Student: The target is small ribosomal subunit protein bS20 from Thermotogota: MAKSKSTIKRAEQALRKRRVNRSYKTRMKKAIKKVILAAKSGESDEELSEMVREAQALIDKAASKGVIHKNQAARRKSRLVKAVKVINSEA

The starting nanobody is: QVQLVESGGGLVQPGGSLRLSCAASRSISSFLMMGWYRQAPGKERESVASHIIGSPPDYADSVKGRFTISRDNAKNTVYLQMNSLKPEDTAVYYCTTISSSTLEISWGQGTQVTVSS

The two are predicted to dock like this:
């Protein structure tokens, strides 16, 4: 028995959506790691602030796409700033 | 919340070795960062060693070549191997982690290392 065209179309759309969502999650994780590495290496306050802003934008983008919940976005943005301050204060 | 318990501190003579352990209450395979900090009496806390996942370990200049950070994911334990210890290494050593999924920062209670003749 062959599947209907509407069933196949819905399956294909779900697969594409999952691929796009994984991309946003990956970009967010990479940006966060980049911030932590930069904080450890002693990058200038200006460069570090730019990287934090970029990572926070990707956290918000992930939330807008439903990849993470809005409450998780707020927590991660706040904790990112705290993590940077902890790492930087040692310098 | 991740709980961290350090062990392995003690009194040792100059030139000696100690291995510190940090047992985590959750899987360490998902930590973004694992690190060792120390605080000597009257001094500010300083980073000793850190490992950010996917990158080489990083060390304070004063311990490079003498200290090695490592992990055992099966035991959920982070280690600091300290060789060629000097009196200047005397401090309370703290384990810290940053979770990759929540970005929560966790600290252990600290373990005393004393290097004295």
């Amino acid at each position: 028995m062959a599947k209907s065209k509407s069933t196949i179309k819905r399956a294909e759309q779900a697969l594409r959506k999952r691929r796009v969502n994984r991309s946003y999650k990956t970009r967010m994780k990479k940006a966060i790691k980049k911030v932590i590495l930069a904080a450890k290496s002693g990058e200038s306050d200006e460069e570090l602030s730019e990287m934090v802003r970029e990572a926070q934008a990707l956290i918000d983008k992930a939330a807008s796409k439903g990849v993470i919940h809005k409450n998780q976005a707020a927590r991660r943005k706040s904790r990112l700033v705290k993590a940077v301050k902890v790492i930087n204060s040692e310098a | 919340q991740v709980q961290l318990v350090e062990s392995g501190g003690g009194l040792v003579q100059p030139g000696g070795s100690l291995r510190l352990s940090c047992a985590a209450s959750r899987s360490i395979s998902s930590f973004l960062m694992m690190g060792w900090y120390r605080q000597a009496p009257g001094k500010e806390r300083e980073s000793v060693a850190s490992h950010i996942i996917g990158s080489p370990p990083d060390y304070a200049d004063s311990v490079k070549g003498r200290f090695t950070i490592s992990r055992d994911n099966a035991k959920n334990t982070v280690y600091l191997q300290m060789n060629s210890l000097k009196p200047e290494d005397t401090a309370v050593y703290y384990c810290t982690t940053i979770s990759s999924s929540t970005l929560e920062i966790s600290w252990g209670q600290g373990t005393q290392v004393t290097v004295s003749s």

Tutor: All the structures and binding outcomes we discuss come from computational prediction, not measurement.

Student: Numbering sequentially along the nanobody, what verdict would you give Ile53→Ser in CDR2?

Tutor: Favourable; predicted binding goes up. Both residues hydrogen-bond to the target's Lys33 through their backbone, so the contacts don't explain the gain. A small polar side chain may simply suit a spot where isoleucine has nothing to pack against. This becomes the reference, our best design so far.

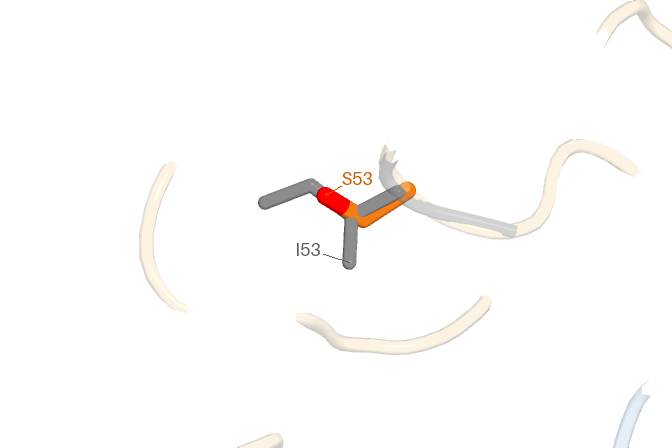
Ile53→Ser, with the old side chain gray and the new one orange; target residues are blue in these close-ups, though none is near enough to appear here. Dashes in these pictures mark polar contacts in a single prediction; the discussion ignores those that don't recur across predictions.

Student: Do Ile52→Leu and Gly54→Ser in CDR2, with Glu104→Leu in CDR3, bring about stronger binding?

Tutor: No, predicted binding weakens sharply, and no reliable pose emerges. In the reference, Ile52 rests against the target's Lys33, Ile36, Leu37 and Lys40, while Gly54 only grazes target Lys33 and Glu104 target Arg79. Reshaping the well-packed residue might be the trouble, but the three swaps can't be separated.

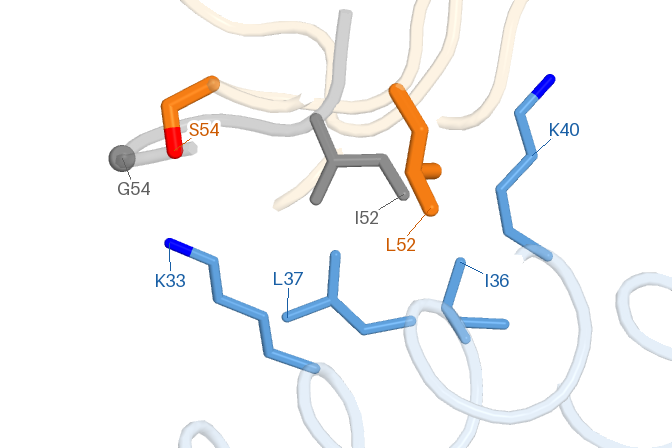
Ile52→Leu and Gly54→Ser, with target Lys33, Ile36, Leu37 and Lys40.

Student: Is Glu104→Trp alone tolerated without loss of affinity?

Tutor: No, the model has it losing affinity. Tryptophan lies against the target's Arg79, which glutamate hardly reached, yet the extra contact doesn't pay. Perhaps a negative charge is useful near this basic stretch, even at a distance.

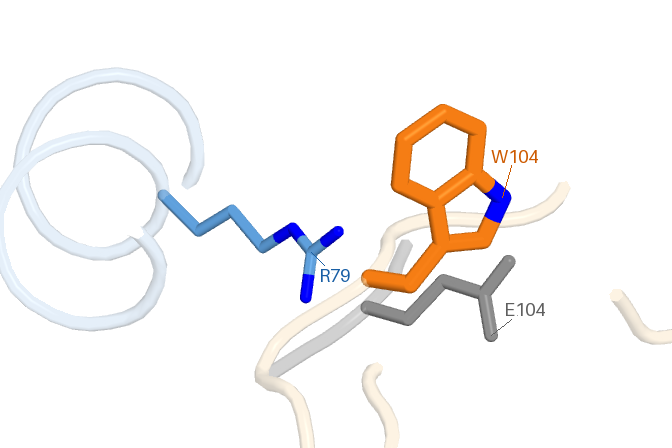
Glu104→Trp, with target Arg79.

Student: Would Leu103→Glu with Glu104→Ala hurt how this binder sticks?

Tutor: Yes, it's predicted to hurt badly, leaving no trustworthy pose. Leu103, in CDR3, nestles among the target's Ile32, Arg76, Arg79 and Leu80. Despite the arginines, that site is probably greasy, since their stems are hydrocarbon, and a carboxylate would be costly to bury. Losing Glu104 beside target Arg79 may contribute too.

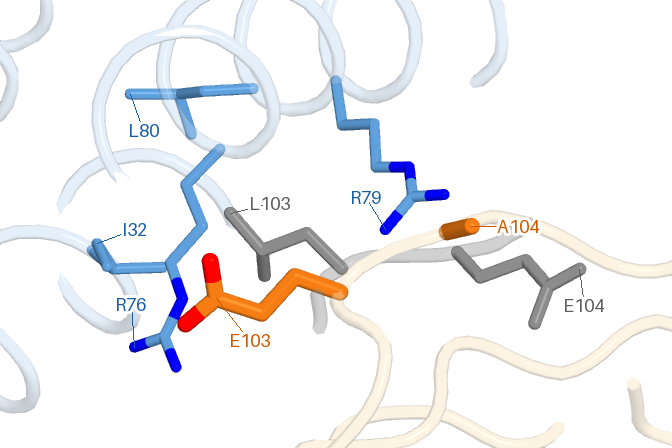
Leu103→Glu and Glu104→Ala laid onto the reference pose, with target Ile32, Arg76, Arg79 and Leu80.

Student: Is Ile52→Arg something I'd regret ordering, binding-wise?

Tutor: Not really; predicted binding is about unchanged. Arginine keeps isoleucine's packing on target Ile36, reaches target Ile87, and hydrogen-bonds to the backbone of target Ile36 and Leu37. The binder's Tyr37 and Ile98 engage target Val86 and Ala83 respectively. However, the packing on target Lys33, Leu37 and Lys40 goes, as does the bond from binder Ser53. These changes seem to cancel, and Ile52 stays.

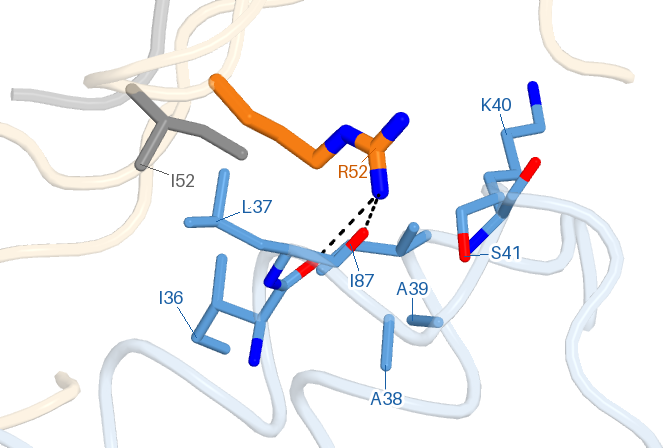
Ile52→Arg, with target residues including Ile36, Leu37, Lys40 and Ile87.

Student: Do Ser53→Tyr and, in CDR3, Ile98→Ala do anything to binding at all?

Tutor: Yes, they greatly weaken it in the prediction, and the binder has no convincing placement. Ser53 had its backbone bond to target Lys33, and Ile98 brushed target Ala83 and Ile87. Added bulk at the first position or lost bulk at the second could be responsible.

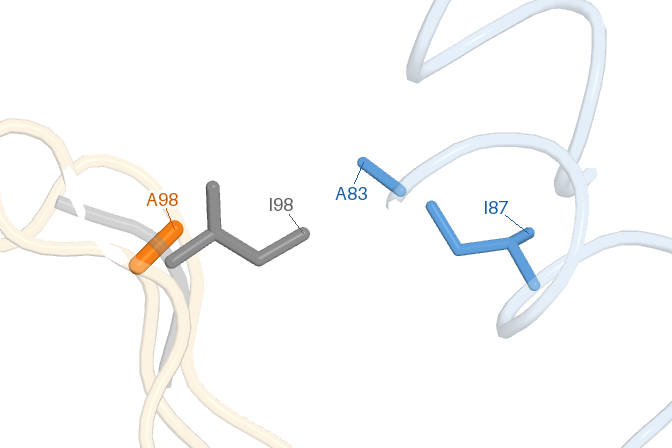
Ile98→Ala laid onto the reference pose, with target Ala83 and Ile87.

Student: What's your verdict on Leu32→Val in CDR1 with Leu103→Ser?

Tutor: Very unfavourable; computed binding falls, with no dependable pose. The binder's Leu32 covered target Lys33 and Ile36, while Leu103 filled the site around target Ile32 and Leu80. Both replacements are shorter and serine is polar, so two hydrophobic contacts probably suffer together.

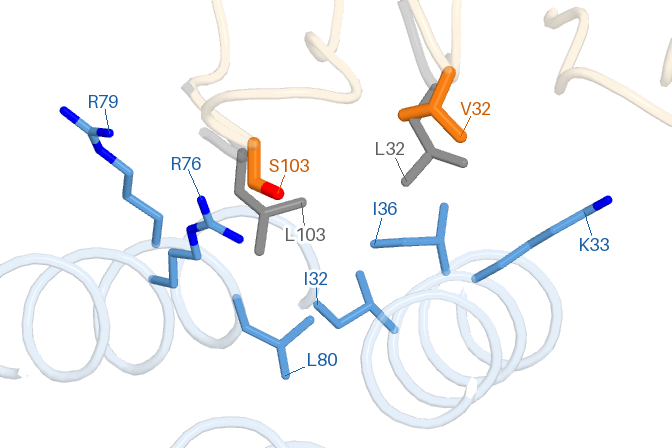
Leu103→Ser and Leu32→Val laid onto the reference pose, with target Ile32, Lys33, Ile36, Arg76, Arg79 and Leu80.

Student: Do Ser29→Asp and Met33→Tyr, both in CDR1, give stronger binding than the reference?

Tutor: Yes, stronger binding is predicted. Tyrosine packs against target Ile87 as methionine did, and binder position 29 makes no lasting contact either way. Elsewhere, the binder's framework Tyr37 hydrogen-bonds to the backbone of target Val86, its Asp58 meets target Lys40, and its Ile98 settles onto target Ala83. The ring may seat the binder better, or aspartate may complement the positively charged target. Both swaps carry forward.

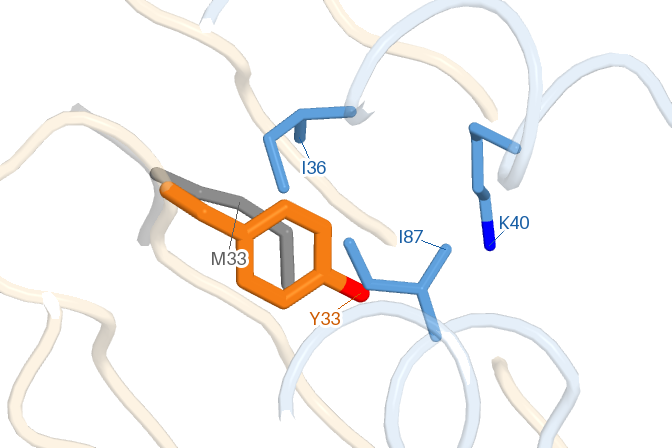
Met33→Tyr, with target Ile36, Lys40 and Ile87.

Student: Are Pro56→Ser in CDR2 and Ser99→Glu in CDR3 tolerated?

Tutor: Yes, with predicted affinity essentially unchanged. Neither position touches the target consistently before or after, which likely explains the indifference. Added negative charge isn't automatically a gain, then, and the reference stands.

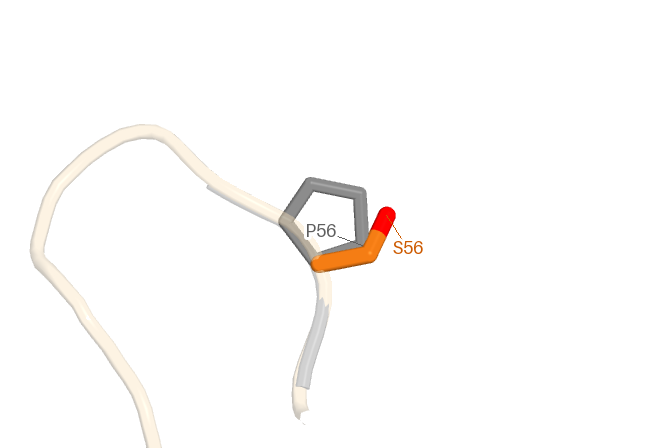
Pro56→Ser, with no target residue close enough to draw.

Student: Would Ile52→Trp hurt binding?

Tutor: Yes, it's expected to hurt severely, and the pose becomes uncertain. Ile52 fits against the target's Ile36, Leu37 and Lys40. Long, flexible arginine was accommodated here, so I infer that the difficulty is tryptophan's broad, rigid ring.

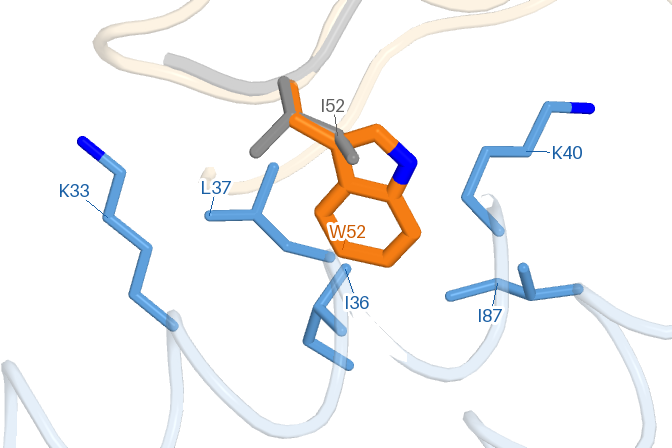
Ile52→Trp laid onto the reference pose, with target Lys33, Ile36, Leu37, Lys40 and Ile87.

Student: Would I regret ordering Ser101→Trp with Leu103→Tyr, both in CDR3?

Tutor: Probably; modelled binding gets much worse. Trp101 keeps the backbone bond to target Arg76 and adds packing against it, and Tyr103 touches the same four target residues as leucine. But the binder's Leu32 loses target Lys33 and Ile36, and its Tyr37 loses the bond to target Val86. The larger rings may lever the rest of the binder out of place.

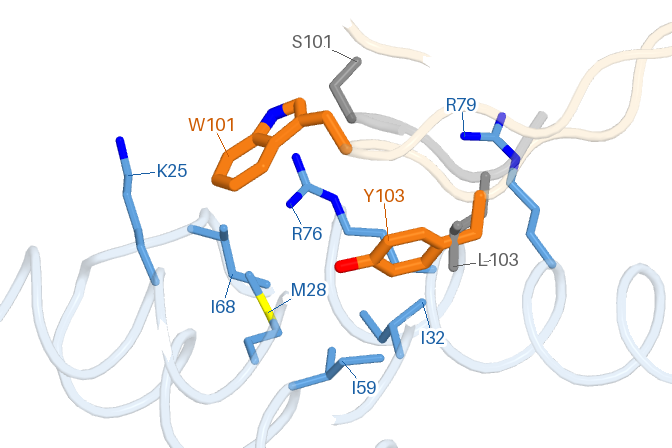
Leu103→Tyr and Ser101→Trp, with target residues including Ile32, Arg76 and Arg79.

Student: Does pairing Leu103→Tyr with Leu32→Trp do anything to binding?

Tutor: Yes, it weakens predicted binding drastically, with no credible pose. One leucine sat against target Ile32, Arg76, Arg79 and Leu80, the other against target Lys33 and Ile36. Aromatic rings may crowd those sites, though the blame can't be divided.

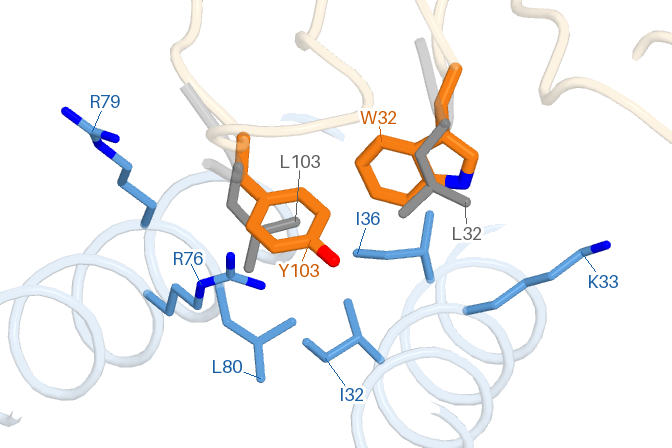
Leu103→Tyr and Leu32→Trp, with target Ile32, Lys33, Ile36, Arg76, Arg79 and Leu80.

Student: What verdict does Ile98→Ala get by itself?

Tutor: Strongly unfavourable; predicted binding drops and no firm pose remains. In the current reference, Ile98 presses on target Ala83 and Ile87, and alanine's methyl group presumably leaves a gap. This swap alone is enough to do the damage, so the earlier pairing tells us little about Ser53→Tyr.

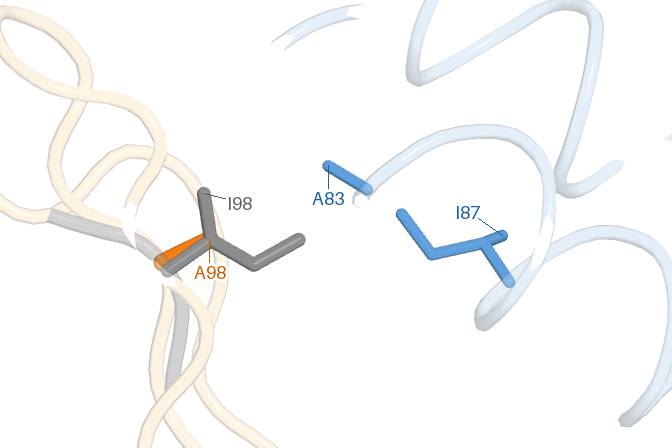
Ile98→Ala, with target Ala83 and Ile87.

Student: Does Met34→Ile in CDR1, with Ser100→Glu and Ser101→Asn in CDR3, bring stronger binding?

Tutor: Yes, the prediction is for stronger binding. Asn101 retains serine's backbone bond to target Arg76 and adds a hydrogen bond to target Lys29, whose amine suits an amide oxygen. Binder positions 34 and 100 have no persistent target contact before or after. The new bond is a plausible cause, but loop shape or charge could also matter. All three swaps enter the reference.

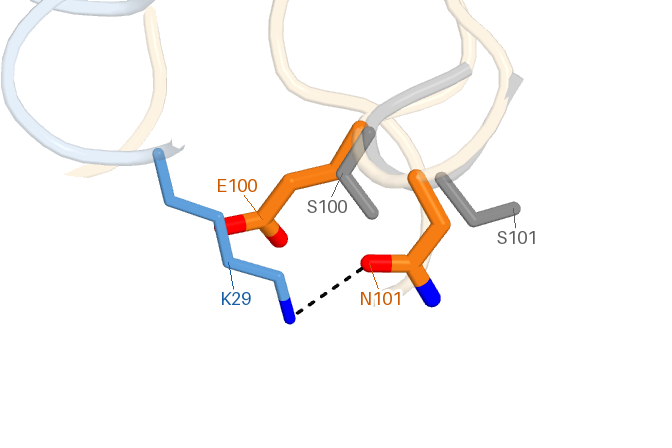
Ser101→Asn and Ser100→Glu, with target Lys29.

Student: Can Ser53→Trp, Asp58→Glu and Ile98→Met be made without losing affinity?

Tutor: No, a great deal of predicted affinity is lost. Trp53 preserves the backbone bond to target Lys33. Asp58, in CDR2, packed against target Lys40 and formed a salt bridge with it, whereas the longer glutamate scarcely reaches it. Met98 shifts from target Ala83 to Ile36. Keeping charge or hydrophobicity seems insufficient when the geometry changes, though no single swap can be blamed.

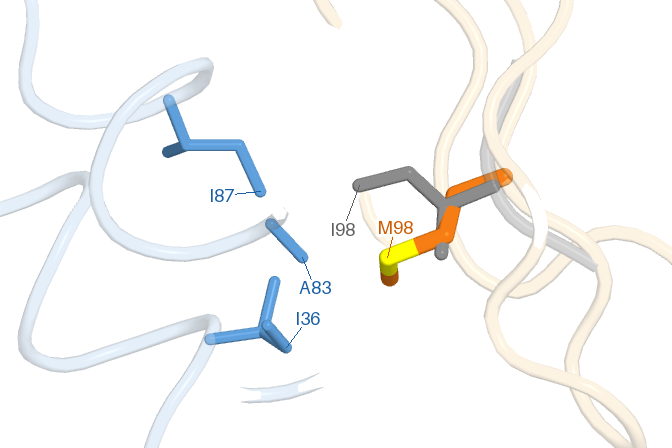
Ile98→Met, with target Ile36, Ala83 and Ile87.

Student: Would Leu103→Phe hurt how the binder sticks?

Tutor: Yes, it's predicted to hurt a lot. Phenylalanine still touches target Ile32, Arg76 and Arg79 but loses Leu80. Tyrosine kept that contact in a design that also fared badly, so the broader lesson is probably shape: branched leucine fits this site better than a flat ring.

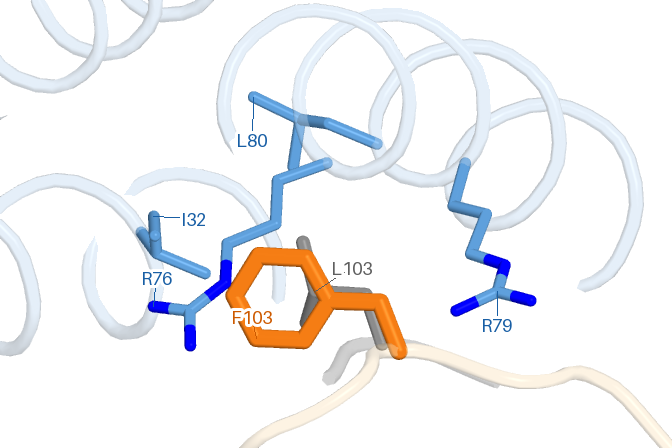
Leu103→Phe, with target Ile32, Arg76, Arg79 and Leu80.

Student: Is Leu32→Thr with Tyr33→Val an order I'd regret?

Tutor: Probably; computed binding is far worse, with no reliable pose. The binder's Leu32 lay against target Lys33 and Ile36, and its Tyr33 against target Ile87. The shorter replacements may fail to reach those surfaces, though their separate effects are unknown.

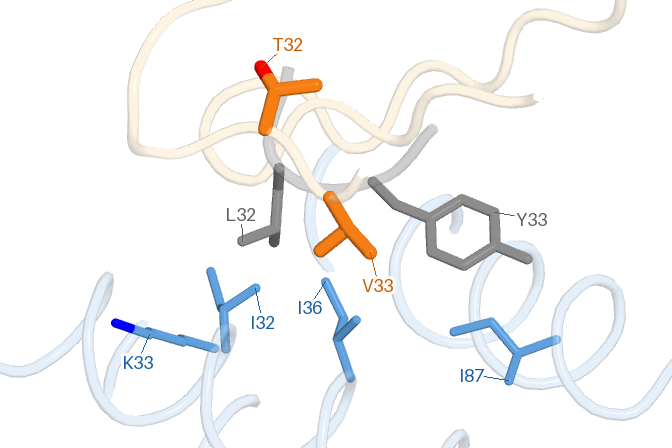
Tyr33→Val and Leu32→Thr, with target Ile32, Lys33, Ile36 and Ile87.

Student: Which design comes out best overall?

Tutor: The one carrying Ser29→Asp, Met33→Tyr, Met34→Ile, Ile53→Ser, Ser100→Glu and Ser101→Asn. It is predicted to bind far better than the start, with a confidently modelled interface: QVQLVESGGGLVQPGGSLRLSCAASRSIDSFLYIGWYRQAPGKERESVASHISGSPPDYADSVKGRFTISRDNAKNTVYLQMNSLKPEDTAVYYCTTISENTLEISWGQGTQVTVSS

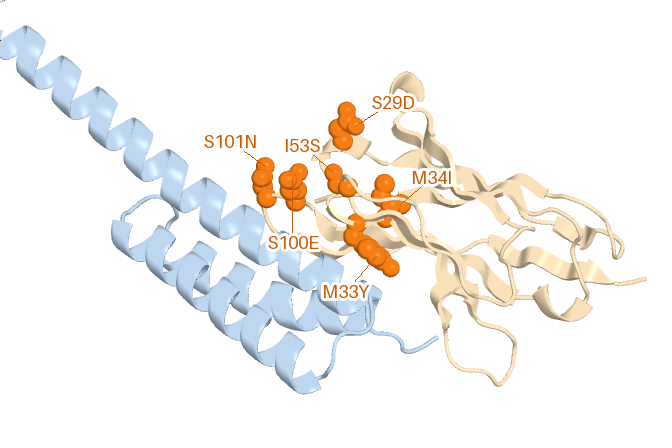
The final complex, with the target pale blue, the binder pale orange and the side chains that differ from the start as orange spheres.

Student: So what does this target want from a binder?

Tutor: The predictions favor closely fitted hydrophobic side chains against its helices. Keep Leu103 among target Ile32, Arg76, Arg79 and Leu80, and Ile98 on target Ala83. Keep Ile52 against target Ile36, Leu37 and Lys40, though arginine does about as well. The binder's Leu32 covers target Lys33 and Ile36, and its Tyr33 covers target Ile87, although their swaps were never isolated. Binder Ile105 and Trp107 add packing around target Val86.

Around that core, the favored design has compact polar residues meeting the target's lysines: binder Asp58 and Ser50 at Lys40, and Asn101 at Lys29. The backbones of binder Ser53, Asn101 and Thr102 bond to target Lys33, Arg76 and Arg79 respectively, and binder Tyr37 bonds to the backbone of target Val86.

The predictions argue against tryptophan at binder position 52 or 104, alanine at 98, and rings at 103. Designs with a small or charged residue at 103, or any tested replacement at 32, also fare badly, though always alongside another swap. Fit appears to matter more here than added bulk.